# Substitutions in a nanobody against a DUF1902 domain-containing protein

The target was a DUF1902 domain-containing protein from Sphingomonadaceae: MRESFELKVHLDRDEDTGRWFVSSSDIPGLWLEADNPVALMERIASAAPELIELNLDEIVESCRARQDGVRVKEWKPTARPSIRPVFDSPLELAYV

The starting nanobody, numbered sequentially rather than by an antibody scheme: EVQLVESGGGLVQAGGSLRLSCVASGIIISSNVLAWYRQPPGNERDWVATILAGATFYADSVKGRFTVSRDNAKNTLYLQMNSLEPEDTATYYCWDFTHMIWGQGTLVTVSS

The two are predicted to dock like this:
């Protein structure tokens, strides 16, 4: 199995302030906000490597559970993680 | 091995155009968040443009002059730079948010 290790991070927009924020994340402790989604993603990229490393055991266990019963015993913890942003508000609402 | 390699930089006169390429290997970029940054001599790295989920975003200093695009068949990110100014002189880097990797950079020099 050559599947990469994919972590979802949900980005949403606060209608009252117009700020963008992390509304949910596969990365424990990743709670960030910014004026726009580009700035928010920069902050995520800056913070995520450390949070992934600090919480790696929890992240690996969660990913194992999501493999739909496929044997994940061969999954290697050293696999390079990737981050999939999921936008829960329309990007045309963003101004950079 | 996962790599991003920029090319297309060089010396150009003010008012001219260049197209930068960033070729990815070891990854497929079709749904990634990709960006261009630049580092002017003696300064910090500045954001230039981002392409995500079909939307494009630009720094104010380059709006209307630069266009970011992606060719998924060639696994390549592009930056079309028009109406170049001396202030655009910098090393240009591509960046893949999804895999948290940078390219090595390509130098653009704009002379007056």
């Amino acid at each position: 199995m050559r599947e990469s290790f994919e972590l979802k991070v949900h980005l949403d927009r606060d209608e009252d302030t117009g700020r963008w924020f992390v509304s949910s994340s596969d990365i424990p402790g990743l709670w960030l906000e910014a004026d726009n989604p580009v700035a928010l993603m920069e902050r995520i990229a800056s913070a995520a490597p450390e949070l992934i490393e600090l919480n790696l055991d929890e992240i690996v266990e969660s990913c194992r559970a999501r493999q739909d019963g496929v044997r994940v015993k061969e999954w290697k913890p050293t696999a390079r993680p990737s981050i999939r942003p999921v936008f829960d508000s329309p990007l045309e609402l963003a101004y950079v | 091995e996962v790599q991003l390699v920029e090319s297309g930089g060089g010396l150009v006169q003010a008012g001219g155009s260049l197209r930068l390429s960033c070729v990815a290997s070891g990854i497929i970029i079709s749904s990634n968040v990709l960006a261009w940054y630049r580092q002017p001599p003696g300064n910090e790295r500045d954001w230039v443009a981002t392409i995500l989920a079909g939307a494009t975003f630009y720094a104010d200093s380059v709006k209307g002059r630069f266009t970011v695009s992606r060719d998924n068949a060639k696994n390549t990110l592009y930056l079309q730079m028009n109406s170049l100014e001396p202030e655009d002189t910098a090393t240009y880097y591509c960046w893949d948010f999804t895999h948290m990797i940078w390219g090595q950079g390509t130098l653009v020099t704009v002379s007056s």

All structures and outcomes here came from computational prediction, not laboratory measurement.

1. Phe97 to Trp and Met100 to Leu, both in the binder's CDR3, were predicted to improve binding. Trp97 kept the hydrophobic contacts with target Met41, Ile44, Ile83 and Pro85, and added a hydrogen bond to the Met41 backbone, which Phe cannot donate. Leu100 retained target Pro49 and Ile83 and reached Ala45, which position 97 had given up. Either substitution could have helped, and both entered the parent sequence, the best design so far.

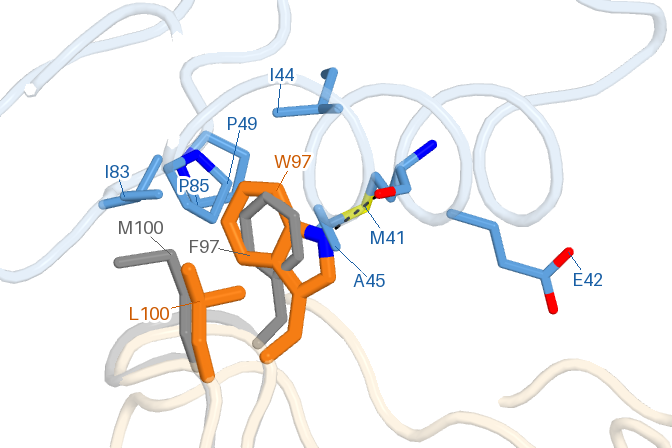
Phe97 to Trp and Met100 to Leu near target Met41, Ala45 and Ile83, with old side chains gray, new ones orange and target residues blue. Throughout, dashed lines are the polar contacts of just the one model drawn; the text follows the consensus of the predictions, so the two can differ.

2. With Leu52 to Ser in CDR2 and His99 to Gly in CDR3, the modelled interaction got much weaker. Leu52 had rested against target Met41, Phe87 and Leu91, whereas small, polar Ser only grazed Leu91. Gly99 lost a backbone hydrogen bond to target Arg80 and contact with Ser82. Lost hydrophobic burial and a floppier loop were both plausible causes.

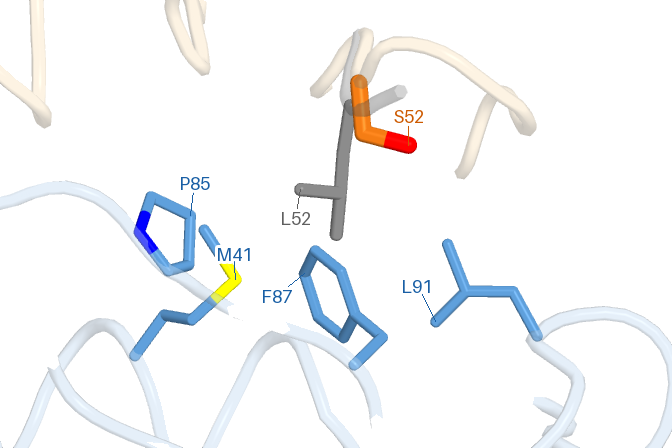
Leu52 to Ser near target Met41, Phe87 and Leu91.

3. The variant combining Val33 to Leu in CDR1 with Phe57 to Arg in CDR2 scored far below the parent sequence. It could not be placed reliably on the target. Val33 had touched target Met41 and Pro85, and Phe57 had covered Val38, Ala94 and Tyr95. Leu may have crowded the first site, or Arg's charge may have suited the second poorly.

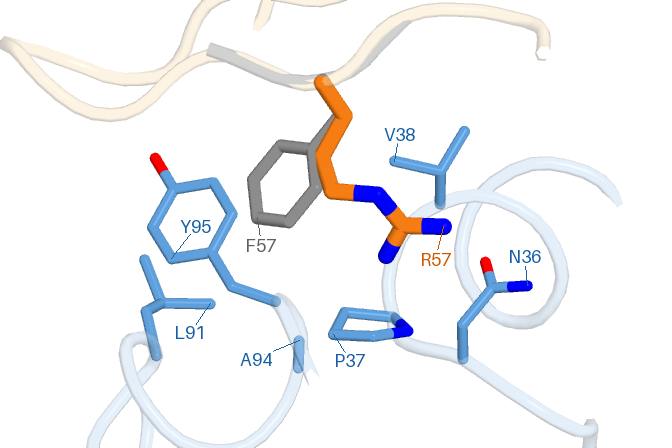
Phe57 to Arg, overlaid on the parent's pose, near target Val38, Ala94 and Tyr95.

4. Thr98 to Asn and His99 to Asn in CDR3 were together predicted to be beneficial. Asn98 preserved the backbone pairing with target Ile83 and added a side-chain hydrogen bond to that residue's backbone, probably securing the loop against the strand. Asn99 kept its backbone bond to target Arg80, and binder Leu100 gained one. Both substitutions were carried forward.

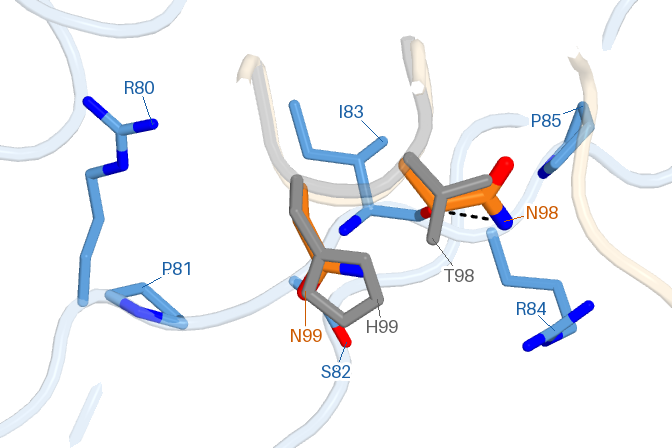
Thr98 to Asn and His99 to Asn near target Arg80, Ser82 and Ile83.

5. Phe57 to Glu was predicted to bind worse than the parent sequence. Glu still touched target Val38 but lost Ala94 and Tyr95, and binder Thr56 lost its backbone hydrogen bond to Tyr95. A carboxylate was probably a poor replacement for a ring on this largely nonpolar surface.

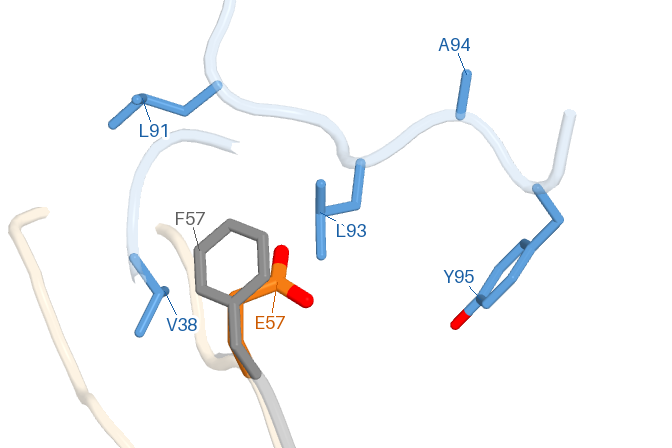
Phe57 to Glu near target Val38, Ala94 and Tyr95.

6. Ala55 to Thr in CDR2, paired with Asn99 to His, scored level with the parent sequence and was not kept. Thr55 lost Ala's contact with target Tyr95, while His99 exchanged the bond to target Arg80 for contact with Ser82. Tolerance of His99 suggested that Asn98 had mattered more in variant 4.

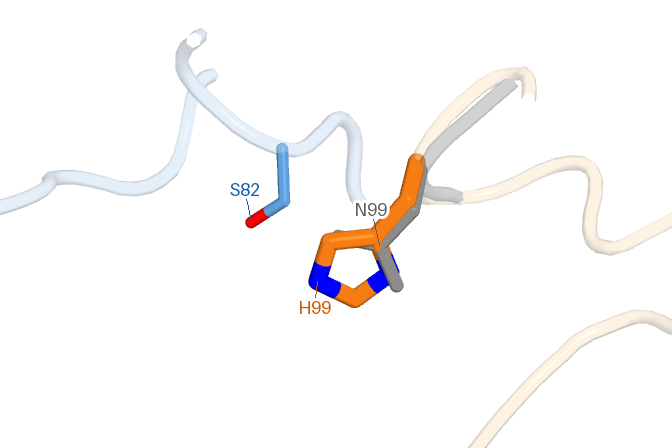
Asn99 to His near target Ser82.

7. Val33 to Ser with Phe57 to Tyr weakened the modelled interaction. Ser33 only brushed target Met41 and Pro85, which Val had covered. Tyr57 kept target Val38 and Ala94 and hydrogen-bonded to the Leu91 backbone, but lost Tyr95. The new bond may not have repaid the lost nonpolar contact, although the substitutions were not tested separately.

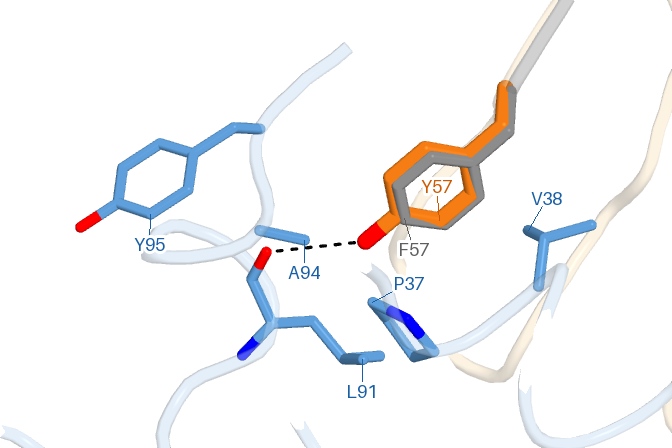
Phe57 to Tyr near target Val38, Leu91, Ala94 and Tyr95.

8. Ser31 to Asn in CDR1 was predicted to be neutral, leaving the parent sequence unchanged. The backbone hydrogen bond to target Arg84 survived while the side-chain bond disappeared, so the latter apparently contributed little.

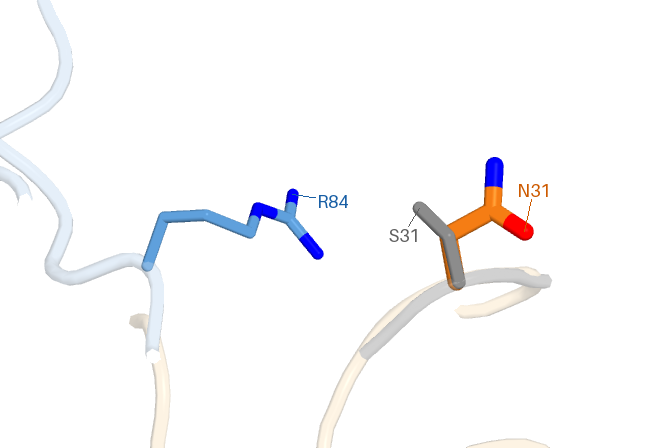
Ser31 to Asn near target Arg84.

9. Asn98 to Arg scored below the parent sequence. Arg kept the hydrogen bonds to target Ile83 and formed a salt bridge with Glu6, but brought its positive charge close to Arg84. Binder Val33 and Phe57 also lost contact with target Pro85 and Ala94, respectively. Repulsion and these losses may have outweighed the salt bridge.

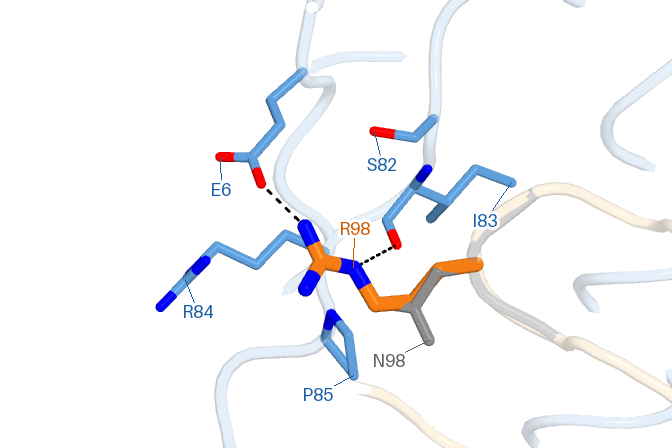
Asn98 to Arg near target Glu6, Ile83 and Arg84.

10. Leu100 to Pro was predicted to be strongly deleterious. Contacts with target Ala45, Pro49 and Ile83 vanished, as did the backbone bond to Arg80, leaving only a glancing touch there. Proline lacks Leu's reach, has no backbone NH and restricts loop shape, any of which could have contributed.

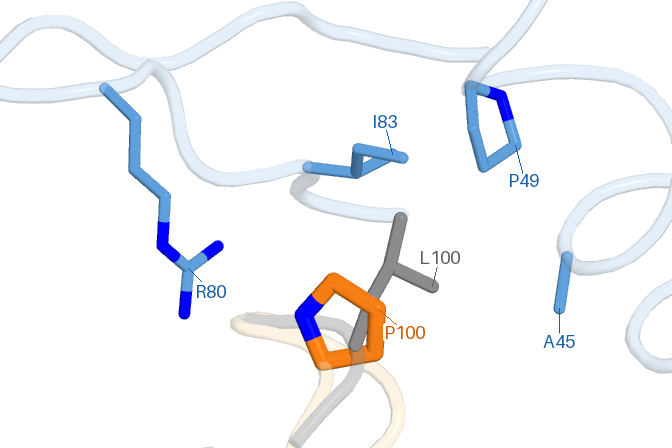
Leu100 to Pro near target Ala45, Pro49, Arg80 and Ile83.

11. Reverting Trp97 to Phe left the modelled interaction about as strong, and Trp was retained. Phe lost the hydrogen bond to target Met41 but covered the same hydrophobic residues, plus Ala45. An aromatic ring thus seemed more important than the bond, hinting that Leu100 had driven the gain in variant 1.

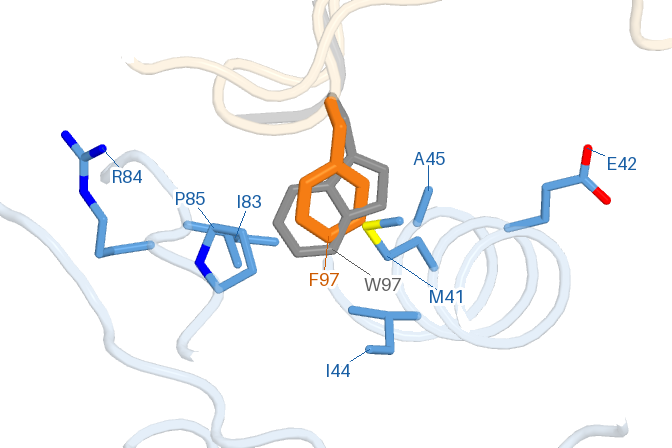
Trp97 to Phe near target Met41, Ile44, Ala45, Ile83 and Pro85.

12. A variant carrying Asn32 to Ser in CDR1 and Asn98 to Ile was predicted to bind much worse. Position 32 lost only a marginal contact with target Arg84. Ile98 kept the backbone pairing and lay against target Ile83, Arg84 and Pro85, but could not supply Asn's side-chain hydrogen bond. Binder Leu100 also lost its bond to target Arg80. Nonpolar contact seemed a poor exchange along this strand.

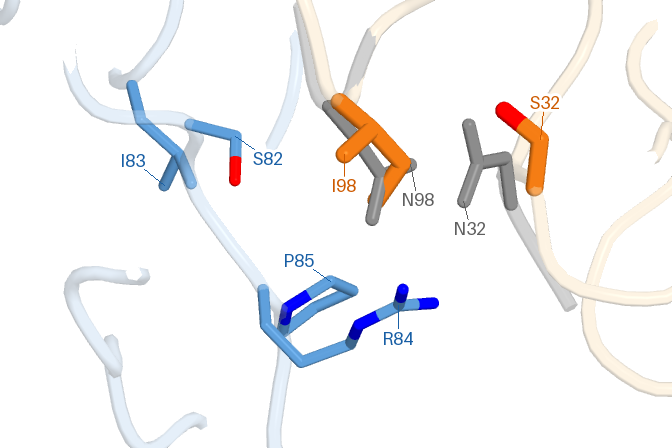
Asn98 to Ile and Asn32 to Ser, with target Ile83, Arg84 and Pro85.

13. Phe57 to Arg together with Leu100 to Ala scored far below the parent sequence. No dependable binding arrangement emerged. The pair removed the ring from target Val38, Ala94 and Tyr95 and shortened the side chain that had reached Ala45, Pro49 and Ile83, probably undermining both hydrophobic patches.

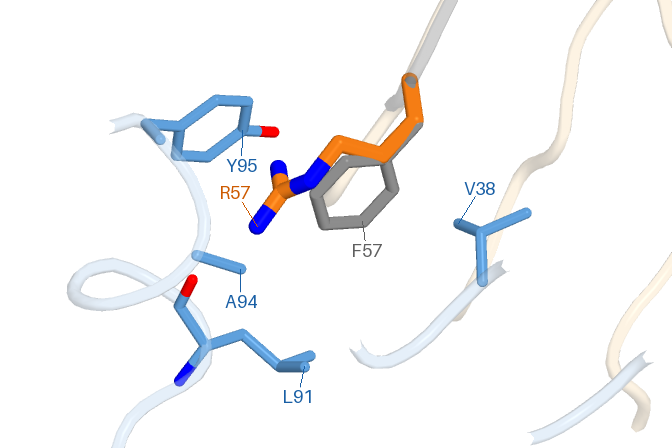
Phe57 to Arg, overlaid on the parent's pose, near target Val38, Ala94 and Tyr95.

14. Ala55 to Val and, in CDR3, Ile101 to Val were predicted to be neutral together and were not adopted. Val55 maintained contact with target Tyr95, while Val101 lost only a faint touch on target Arg80. Both positions appeared peripheral.

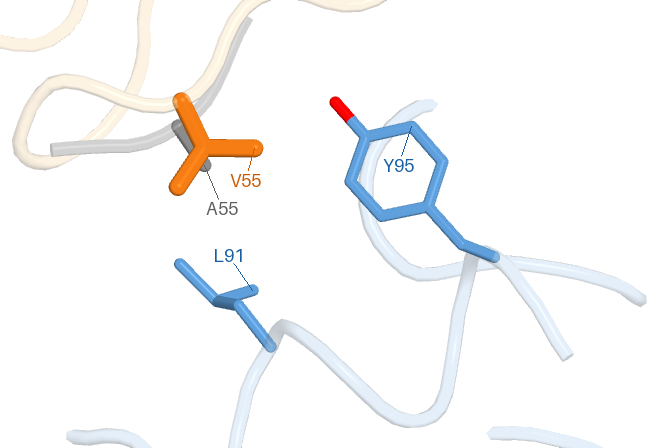
Ala55 to Val near target Leu91 and Tyr95.

15. Asn32 to Ser with Leu100 to Phe scored about the same as the parent sequence, which stayed in place. Ser32 again had no lasting target contact. Phe100 retained Leu's contacts and extended to target Ala48 and Ile52, suggesting room for a larger hydrophobic group without evident benefit. Tolerance of Ser32 here pointed to Ile98 as the likelier problem in variant 12.

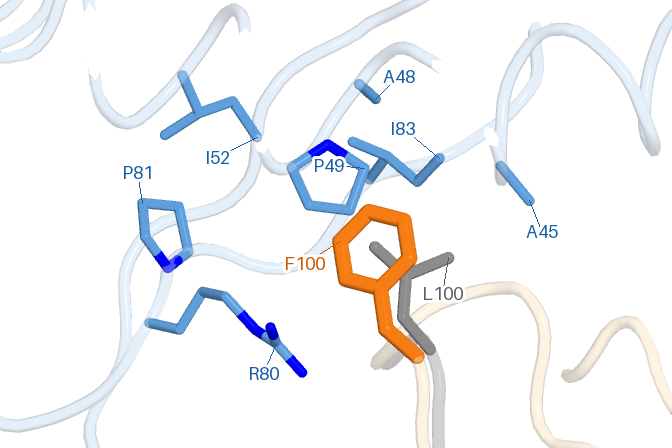
Leu100 to Phe near target Ala45, Ala48, Pro49, Ile52 and Ile83.

16. Trp97 to Gln made the modelled interaction far weaker. The complex could no longer be predicted with confidence. Gln can donate a hydrogen bond, as Trp did, but lacks the broad nonpolar face that lay against target Met41, Ile44, Ile83 and Pro85. Since Phe had been tolerated, losing that face was the likely cause.

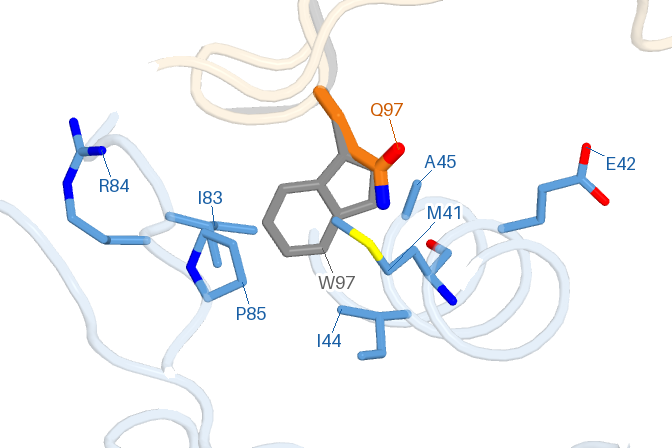
Trp97 to Gln, overlaid on the parent's pose, near target Met41, Ile44, Ile83 and Pro85.

17. Thr50 to Tyr in CDR2 was predicted to bind better and joined the parent sequence. Thr had scarcely reached target Val38, whereas the larger ring settled against it, and binder Trp97 gained contact with target Ala45. Fuller packing apparently outweighed the loss of backbone bonds to target Tyr95 and Arg80 and the approach of binder Asp46 to the like-charged target Glu42.

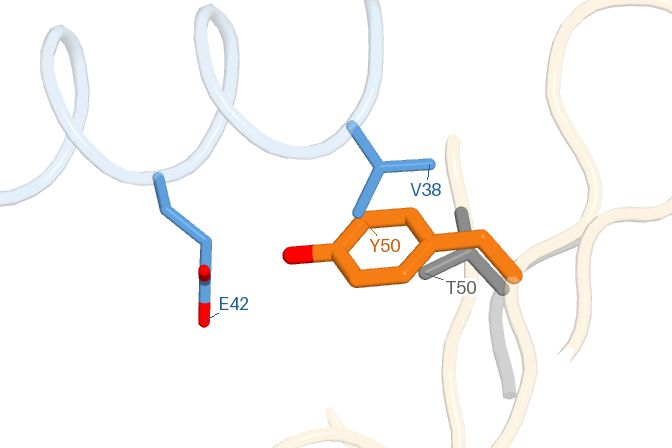
Thr50 to Tyr near target Val38 and Glu42.

18. Tyr50 to Asp combined with Trp97 to Ile was predicted to be severely deleterious. The binder's placement became uncertain. Asp replaced the ring on target Val38 with a negative charge, possibly unwelcome near Glu42, and Ile may have been too small to span target Met41, Ile44, Ala45, Ile83 and Pro85. Their separate effects remained unknown.

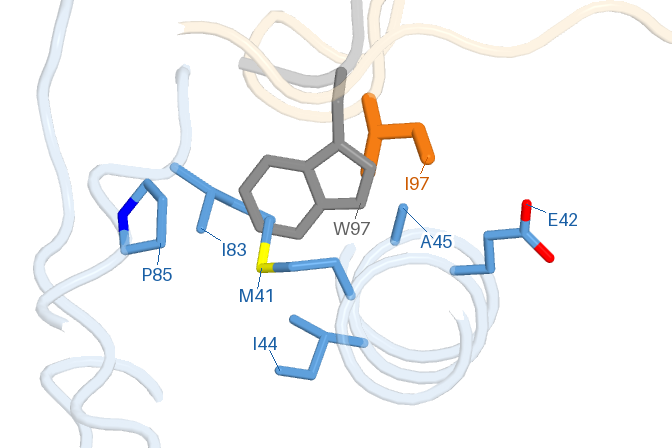
Trp97 to Ile, overlaid on the parent's pose, near target Met41, Ile44, Ile83 and Pro85.

The best design was variant 17, carrying Tyr50, Trp97, Asn98, Asn99 and Leu100. It scored far above the starting nanobody and had a confidently predicted interface.

Its sequence: EVQLVESGGGLVQAGGSLRLSCVASGIIISSNVLAWYRQPPGNERDWVAYILAGATFYADSVKGRFTVSRDNAKNTLYLQMNSLEPEDTATYYCWDWNNLIWGQGTLVTVSS

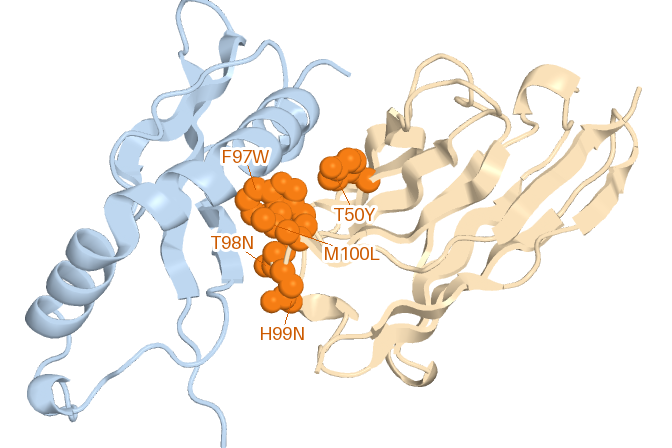
The final complex, with the target pale blue, the binder pale orange and side chains differing from the start as orange spheres.

Against this target, the predictions favor an aromatic residue, Trp or Phe, at binder position 97, between the target's Met41 helix and Ile83 strand. They favor Leu or Phe at 100, against target Ala45 and Pro49, and Asn at 98, hydrogen-bonding to the target's Ile83 backbone. Binder Tyr50 and Phe57 suit target Val38. Less directly, the results support keeping binder Val33 and Leu52 against target Met41, with Leu52 also covering Phe87 and Leu91. In the framework, binder Trp47 contacts target Val38 and Tyr37 hydrogen-bonds to target Glu42, though neither was varied.

Binder positions 31, 32, 55 and 101 appear more forgiving, as does 99 with Asn or His. The predictions disfavor charged or polar replacements at the hydrophobic anchors, proline at 100, and Arg or probably Ile at 98, even when such substitutions bring new contacts.